Recognition of a Pseudomonas histidine kinase by an antibody Fv

The surface this antibody covers on its target, a Pseudomonas histidine kinase, is formed by helices and their adjoining loops. Nonpolar side chains lie there among charged residues and exposed backbone.

Target sequence: MHQFQVLIHQPRPFHQIVLHQAFNAQGVYSVRLTEDMPGTLACLNQERPVDVLVLDHDMPISSAQSLFRHLATEGAAQALLFVGQGKGNGPDLAREARKLGLWVLDELPWPMSTVALGKALGRLPAPIG

Starting antibody: VH: QVQLVQSGAEVKKPGSSVKVSCKASGGDLNYHFISWVRQAPGQGLEYLGEVLSALDILNYNKKFKGRVTITADKSTSTAYMELSSLRSEDTAVYYCARISKALSPEPNNEDYWGQGTMVTVSS VL: DVVMTQSPLSLPVTLGQPASISCRSSQSLLSLRLIYKMNWFQQRPGQSPRRLIYKLSNRASGVPDRFSGSGSGTDFTLKISRVEAEDVGVYYCMQFSQGPITFGQGTKLEIK

Predicted starting complex, target first:
């Protein structure tokens, strides 16, 4: 549990707090938070790995495409978790990520269930040493 | 099943250019890296570059940068590789390949290689 | 560029005997603490390459279980537990950890 490294991209302060608390409730404390794309890309460029990258499913398509280009070229995060309703800003971002071969761990709606989060995290393998 | 079908063999003179096509039988080539790899007679494999059309990604082996141009037509699911200023050392079989870089354990991301295109550069 | 160095370059083997091919990279291929970004390919005479092993140790679809991959850090091994006549060809390791993609020199496996 404590071994997972999580990066949360969420521009809305209330949602960011809810996500942080939900991961802590699952025993995941290695959580980094970002509210904009430059901050998120900066964290992905660090040597510290990202096991789960949490994304706002309602983020703008241009932001998502920039991120996907980075992930496709660098592979800086193992799995993606989309939180939100999706489709409000164009194509289904989770479906696009899957087409690109990125690992979409789950798609969780608001209000987010901590039980559903726990089930999603259970799909991750243990980190290698 | 996806198949990658390449254009036919070519004989070229030094100083000219060659453009090799690679077409997928499936409709979603645009979401995968399509890599170009060559093999000179009796030699090993050498990467030239790659394209991912859906994200407008182009990567080149800097050894060949300036002579290799990789393009793709999203509407026809066809990738192209053009090699300019040909020399006798460019005589090789040129492959296109879908080489998966997927991290997910679940996607069926098999690698596919085209049949190869022989390019012979001679006077 | 990441250099991939294979040994041996020529590998004559008696039918039914094991074979082992080594590949060394000039830097670690481990990504995200989980995945080694390296594959093994087989090229039979007159054919296009085909993937045998992906991400260090995963057998590709249709590859017999006599093929296995292992390693860590910068040292990798492809093993064939019992060589069969159909295994004749050239074997390449490949890394995709850093651009450009690079291949080992190839190991030509022949039956004695």
């Amino acid at each position: 549990m404590h071994q997972f490294q999580v990066l949360i991209h969420q521009p809305r302060p209330f949602h960011q707090i809810v996500l942080h608390q939900a991961f802590n409730a699952q025993g995941v404390y290695s959580v980094r938070l970002t509210e904009d794309m430059p901050g998120t890309l900066a964290c992905l460029n660090q040597e510290r790995p990202v096991d789960v990258l949490v994304l706002d499913h309602d983020m703008p398509i241009s932001s998502a495409q920039s991120l996907f280009r980075h992930l496709a070229t660098e592979g800086a995060a193992q799995a993606l978790l989309f939180v939100g309703q999706g489709k409000g800003n164009g194509p289904d971002l989770a479906r696009e990520a899957r087409k690109l071969g990125l690992w979409v761990l789950d798609e969780l709606p608001w209000p987010m269930s901590t039980v559903a989060l726990g089930k999603a995290l259970g799909r991750l393998p243990a980190p290698i040493g | 099943q996806v198949q990658l079908v390449q254009s036919g063999a070519e004989v070229k003179k030094p100083g000219s250019s060659v453009k090799v096509s690679c077409k997928a039988s499936g409709g979603d080539l645009n979401y995968h890296f399509i890599s170009w790899v060559r093999q000179a007679p009796g030699q090993g494999l050498e990467y030239l570059g790659e394209v991912l059309s859906a994200l407008d990604i182009l990567n080149y082996n800097k050894k060949f940068k300036g002579r290799v141009t990789i393009t793709a037509d999203k509407s026809t699911s066809t990738a192209y590789m053009e090699l300019s200023s040909l020399r006798s050392e460019d005589t090789a079989v040129y492959y296109c390949a879908r080489i998966s870089k997927a991290l997910s354990p679940e996607p069926n991301n098999e690698d596919y290689w085209g049949q190869g295109t022989m390019v012979t550069v001679s006077s | 560029d990441v250099v991939m160095t294979q040994s041996p370059l020529s590998l004559p083997v008696t039918l039914g005997q094991p074979a082992s091919i080594s590949c060394r990279s000039s830097q670690s291929l481990l990504s995200l603490r989980l995945i080694y970004k390296m594959n093994w390919f087989q090229q039979r005479p007159g054919q296009s390459p085909r993937r045998l092993i992906y991400k260090l140790s995963n057998r590709a679809s249709g590859v017999p279980d006599r093929f296995s991959g292992s390693g860590s850090g910068t040292d990798f091994t492809l093993k064939i537990s019992r060589v069969e006549a159909e295994d004749v060809g050239v074997y390449y390791c490949m890394q995709f950890s850093q651009g450009p993609i690079t291949f080992g020199q190839g190991t030509k496996l022949e039956i004695k």

All structures and binding effects described here come from computation, not measurement. Numbering is sequential along each chain. Antibody residues are labelled heavy or light, and all others belong to the target.

At the start, heavy Tyr31 lies against the target's Glu96, Lys99 and Leu100, while heavy Phe33, Leu55 and Ile57 cover the helix bearing Phe68, Arg69 and Ala72. CDR-H3 reaches Gly75 and Trp103, and CDR-L1 meets Asp51 and Ile128. Each variant is made from, and compared with, the reference: the best design so far, which changes only when a variant outranks it.

Variant 1. Heavy serine 104 and proline 105 both change to glycine, and the pair is predicted to be tolerated, ranking level with the reference. Both original residues rest on the target's Trp103, whereas the glycines only graze Gln78, Gly101 and Trp103. The original packing appears to bring little net benefit.

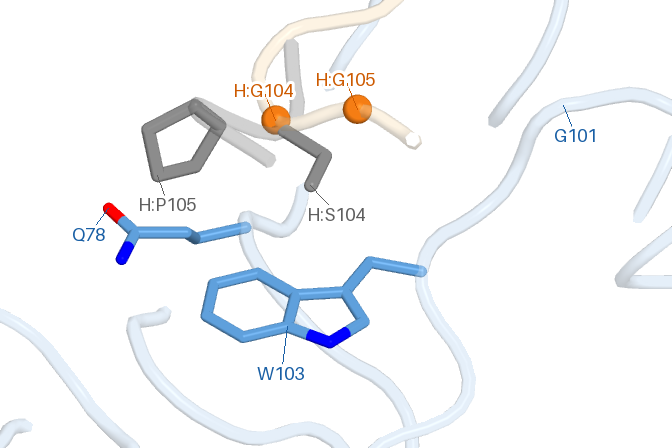
Heavy serine 104 and proline 105 to glycine near Gln78, Gly101 and Trp103, with the old binder laid onto the new pose, old side chains in gray, new residues in orange and target residues in blue. Throughout, dashed lines are the polar contacts of just the one model drawn; the description keeps to bonds found in a majority of the models.

Variant 2. Heavy leucine 52 to tryptophan ranks far worse. The leucine, in CDR-H2, lightly touches Ala72 and Leu100, and with tryptophan the antibody cannot be placed reliably. A plausible inference is that the large indole does not fit: light contact need not mean spare room.

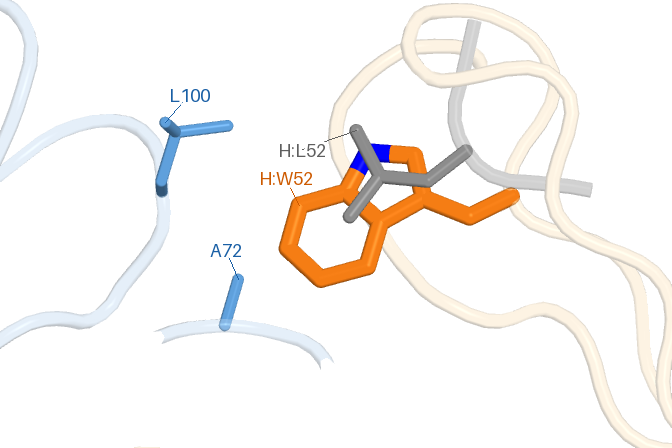
Heavy leucine 52 to tryptophan, beside the target's Ala72 and Leu100.

Variant 3. With heavy tyrosine 31 to asparagine and heavy leucine 103 to proline, computed binding goes down sharply. The asparagine, in CDR-H1, still meets Lys99 and Leu100 but loses the tyrosine's hydrogen bond and packing with Glu96. In CDR-H3, the proline touches Gln78 where the leucine touched Gly75. The lost bond, a constrained loop or both could be responsible.

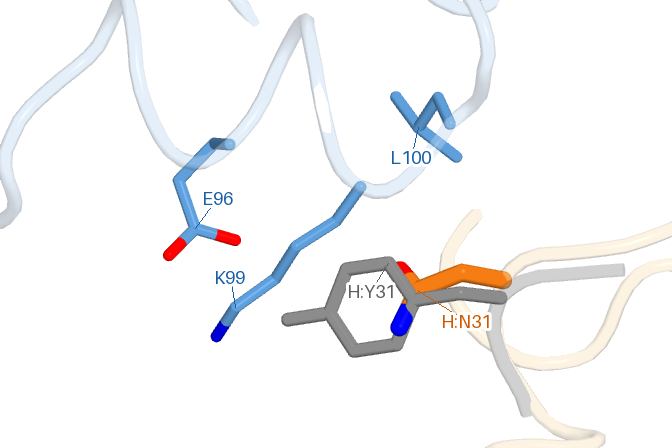
Heavy tyrosine 31 to asparagine, with the target's Glu96, Lys99 and Leu100.

Variant 4. Heavy leucine 103 to isoleucine, together with heavy asparagine 108 to leucine, comes out behind in the prediction. The isoleucine exchanges Gly75 for Ala77 and Gln78, and the new leucine reaches Gly101 from a position that had no steady partner. These added contacts do not explain the decline, and neither substitution can be singled out.

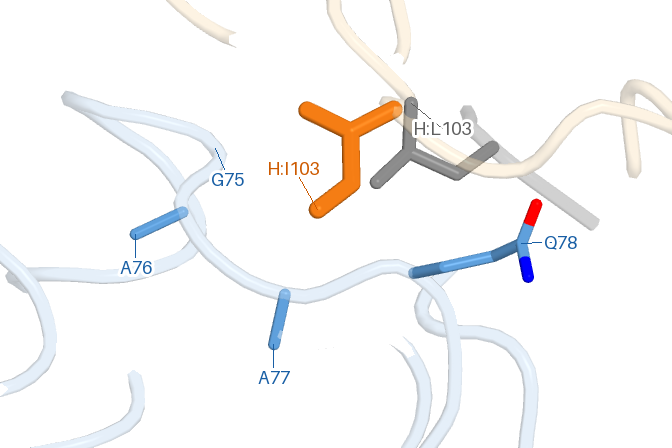
Heavy leucine 103 to isoleucine, along the target loop from Gly75 to Gln78.

Variant 5. Combining heavy tyrosine 31 to leucine with heavy serine 104 to arginine is predicted to be severely damaging. No dependable binding geometry emerges. Leucine cannot reproduce the tyrosine's hydrogen bond to Glu96, and arginine brings bulk and charge where serine lay against the target's Trp103, so either may contribute.

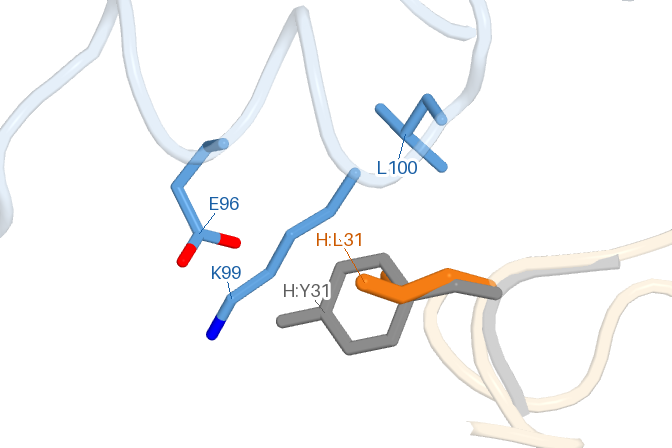
Heavy tyrosine 31 to leucine near the target's Glu96, Lys99 and Leu100, with the variant laid onto the earlier design's pose.

Variant 6. Heavy leucine 103 to serine leaves computed binding about unchanged. Packing on Gly75 gives way to a hydrogen bond with the backbone of Gln78. A large nonpolar side chain seems unnecessary here, and the starting design remains the reference.

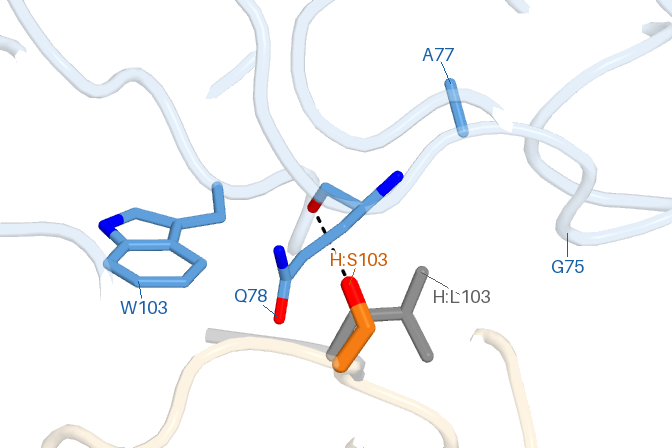
Heavy leucine 103 to serine, among the target's Gly75, Ala77, Gln78 and Trp103.

Variant 7. Shortening heavy leucine 55 to valine gives a design that ranks worse. The backbone hydrogen bond to Arg69 and the contact with Leu100 persist, but the valine leans on Arg69 instead of Phe68. Leucine's extra length probably matters because it reaches that aromatic ring.

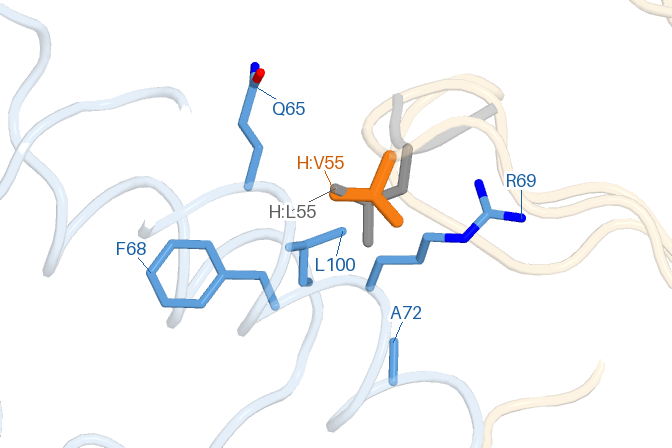
Heavy leucine 55 to valine, facing the target's Phe68, Arg69 and Leu100.

Variant 8. Heavy tyrosine 31 to leucine, paired with light leucine 32 to tryptophan, falls far behind in the prediction. The original light Leu32 only skims Pro49, Gly75, Ala76 and Gln78, and the variant's placement is too uncertain to assign new contacts. Sharing a substitution with variant 5 casts suspicion on the loss of the tyrosine, without clearing the tryptophan.

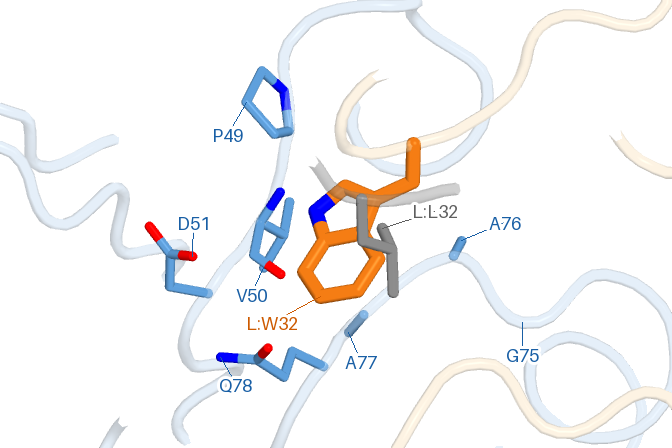
Light leucine 32 to tryptophan, near target residues Pro49 to Asp51 and Gly75 to Gln78.

Variant 9. Light leucine 32 to lysine with light arginine 33 to leucine is predicted to be advantageous. In place of the old leucine's glancing contacts, the lysine hydrogen-bonds to the backbone of Asn45 and Gln46 and lies against Gln46 and Glu47. Light residue 33 gives up its salt bridge with Asp51 and settles against Ala76, Ala77, Gln78 and Ile128. An amino group plausibly suits the carbonyls at a helix end, and leucine the partly nonpolar patch nearby, though their contributions cannot be separated. Both substitutions enter the reference.

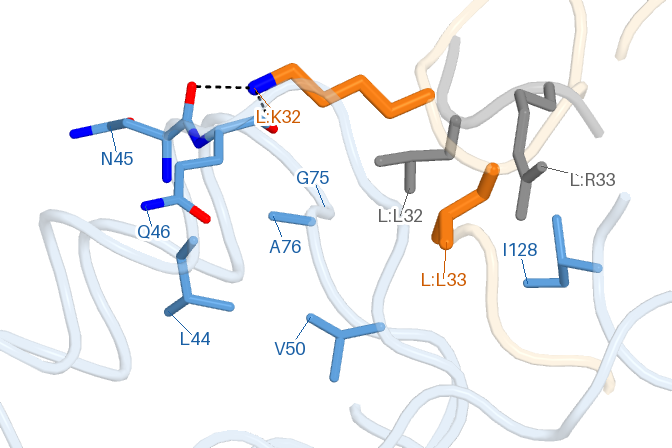
Light leucine 32 to lysine and arginine 33 to leucine near the target's Asn45, Gln46, Ala76 and Ile128, with the old binder laid onto the new pose.

Variant 10. Heavy leucine 103 to aspartate ranks about the same as the new reference. The leucine's packing on Gly75 fades to faint contact with Glu74 and Gly75, while heavy Ser104 gains contact with the target's Leu102. The position apparently accepts even a charge, but the substitution is not kept.

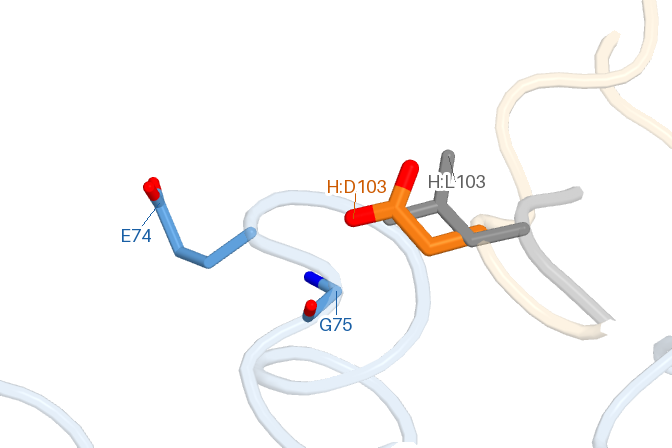
Heavy leucine 103 to aspartate, beside the target's Glu74 and Gly75.

Variant 11. Computed binding drops steeply on changing heavy tyrosine 31 to arginine. Although arginine might in principle pair with Glu96, no trustworthy pose results. This lone substitution suggests that a complementary charge cannot replace a ring that spans Glu96, Lys99 and Leu100 while presenting a hydroxyl.

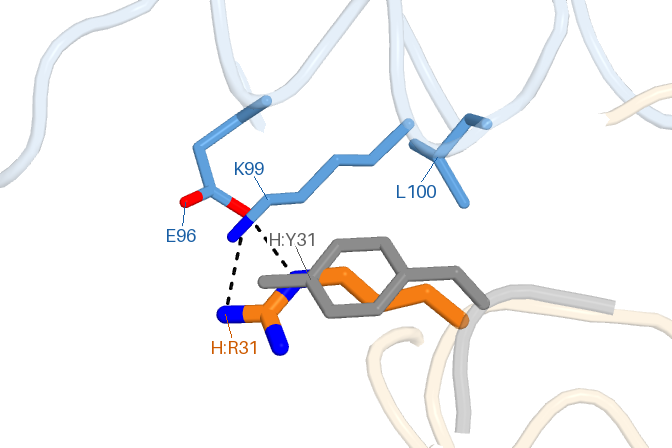
Heavy tyrosine 31 to arginine, with the target's Glu96, Lys99 and Leu100.

Variant 12. Heavy alanine 102 to isoleucine comes out ahead in the prediction. The alanine scarcely reaches Gly101, whereas the isoleucine fits against the target's Ala72 and Leu102. Covering this nonpolar spot seems to outweigh the accompanying loss of contact between heavy Ser104 and the target's Trp103. The variant becomes the reference.

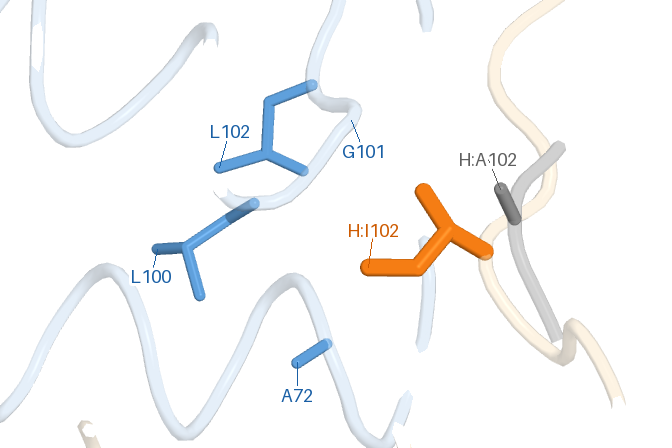
Heavy alanine 102 to isoleucine, among the target's Ala72, Leu100, Gly101 and Leu102.

Variant 13. Heavy alanine 54 to valine plus heavy leucine 103 to aspartate is predicted to be tolerated, without gain. Valine, like alanine, merely brushes Gln65 and Leu100. The leucine now only grazes Glu74 and Gly75, and the aspartate just Gly75. Both positions appear peripheral, and the reference stands.

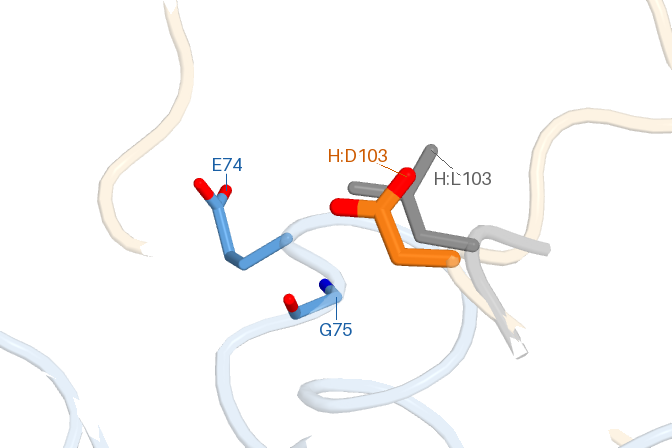
Heavy leucine 103 to aspartate, shown with the target's Glu74 and Gly75.

Variant 14. Heavy tyrosine 31 to glutamate ranks much worse. Contact with Lys99 and Leu100 survives, and light Leu33 gains Pro49, but the hydrogen bond to Glu96 is replaced by a close approach of two negative charges. Repulsion probably adds to the cost of losing the tyrosine.

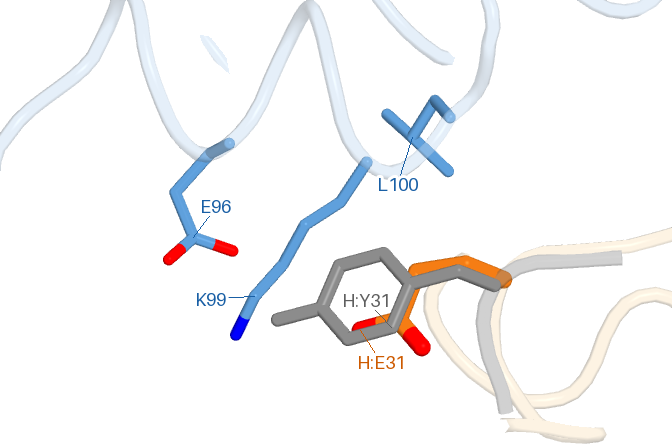
Heavy tyrosine 31 to glutamate, facing the target's Glu96, Lys99 and Leu100.

The best design overall is variant 12, carrying light leucine 32 to lysine, light arginine 33 to leucine and heavy alanine 102 to isoleucine. It ranks far better than the start, and its interface is predicted with confidence.

Final antibody: VH: QVQLVQSGAEVKKPGSSVKVSCKASGGDLNYHFISWVRQAPGQGLEYLGEVLSALDILNYNKKFKGRVTITADKSTSTAYMELSSLRSEDTAVYYCARISKILSPEPNNEDYWGQGTMVTVSS VL: DVVMTQSPLSLPVTLGQPASISCRSSQSLLSKLLIYKMNWFQQRPGQSPRRLIYKLSNRASGVPDRFSGSGSGTDFTLKISRVEAEDVGVYYCMQFSQGPITFGQGTKLEIK

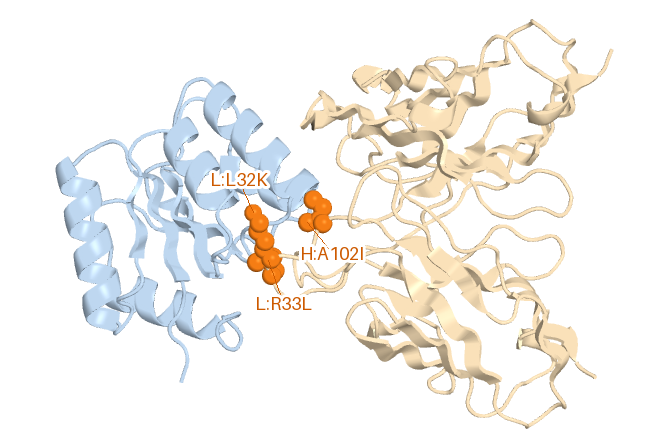
The final complex, with the target in pale blue, the antibody in pale orange and side chains that differ from the start as orange spheres.

On this target, the predictions favor tyrosine at heavy 31, bonded to Glu96 and lying across Lys99 and Leu100. They also favor nonpolar side chains with enough reach: leucine at heavy 55 for Phe68, and isoleucine at heavy 102 for Ala72 and Leu102. On the light chain they prefer, as a pair, a lysine at 32 that bonds to the target backbone around Asn45 and a leucine at 33 that covers Gly75 to Gln78 and Ile128. Heavy 54 and 103 to 105 accept some substitutions without evident benefit. The changes to avoid are replacing heavy Tyr31, shortening heavy Leu55 and placing a bulky ring at heavy 52.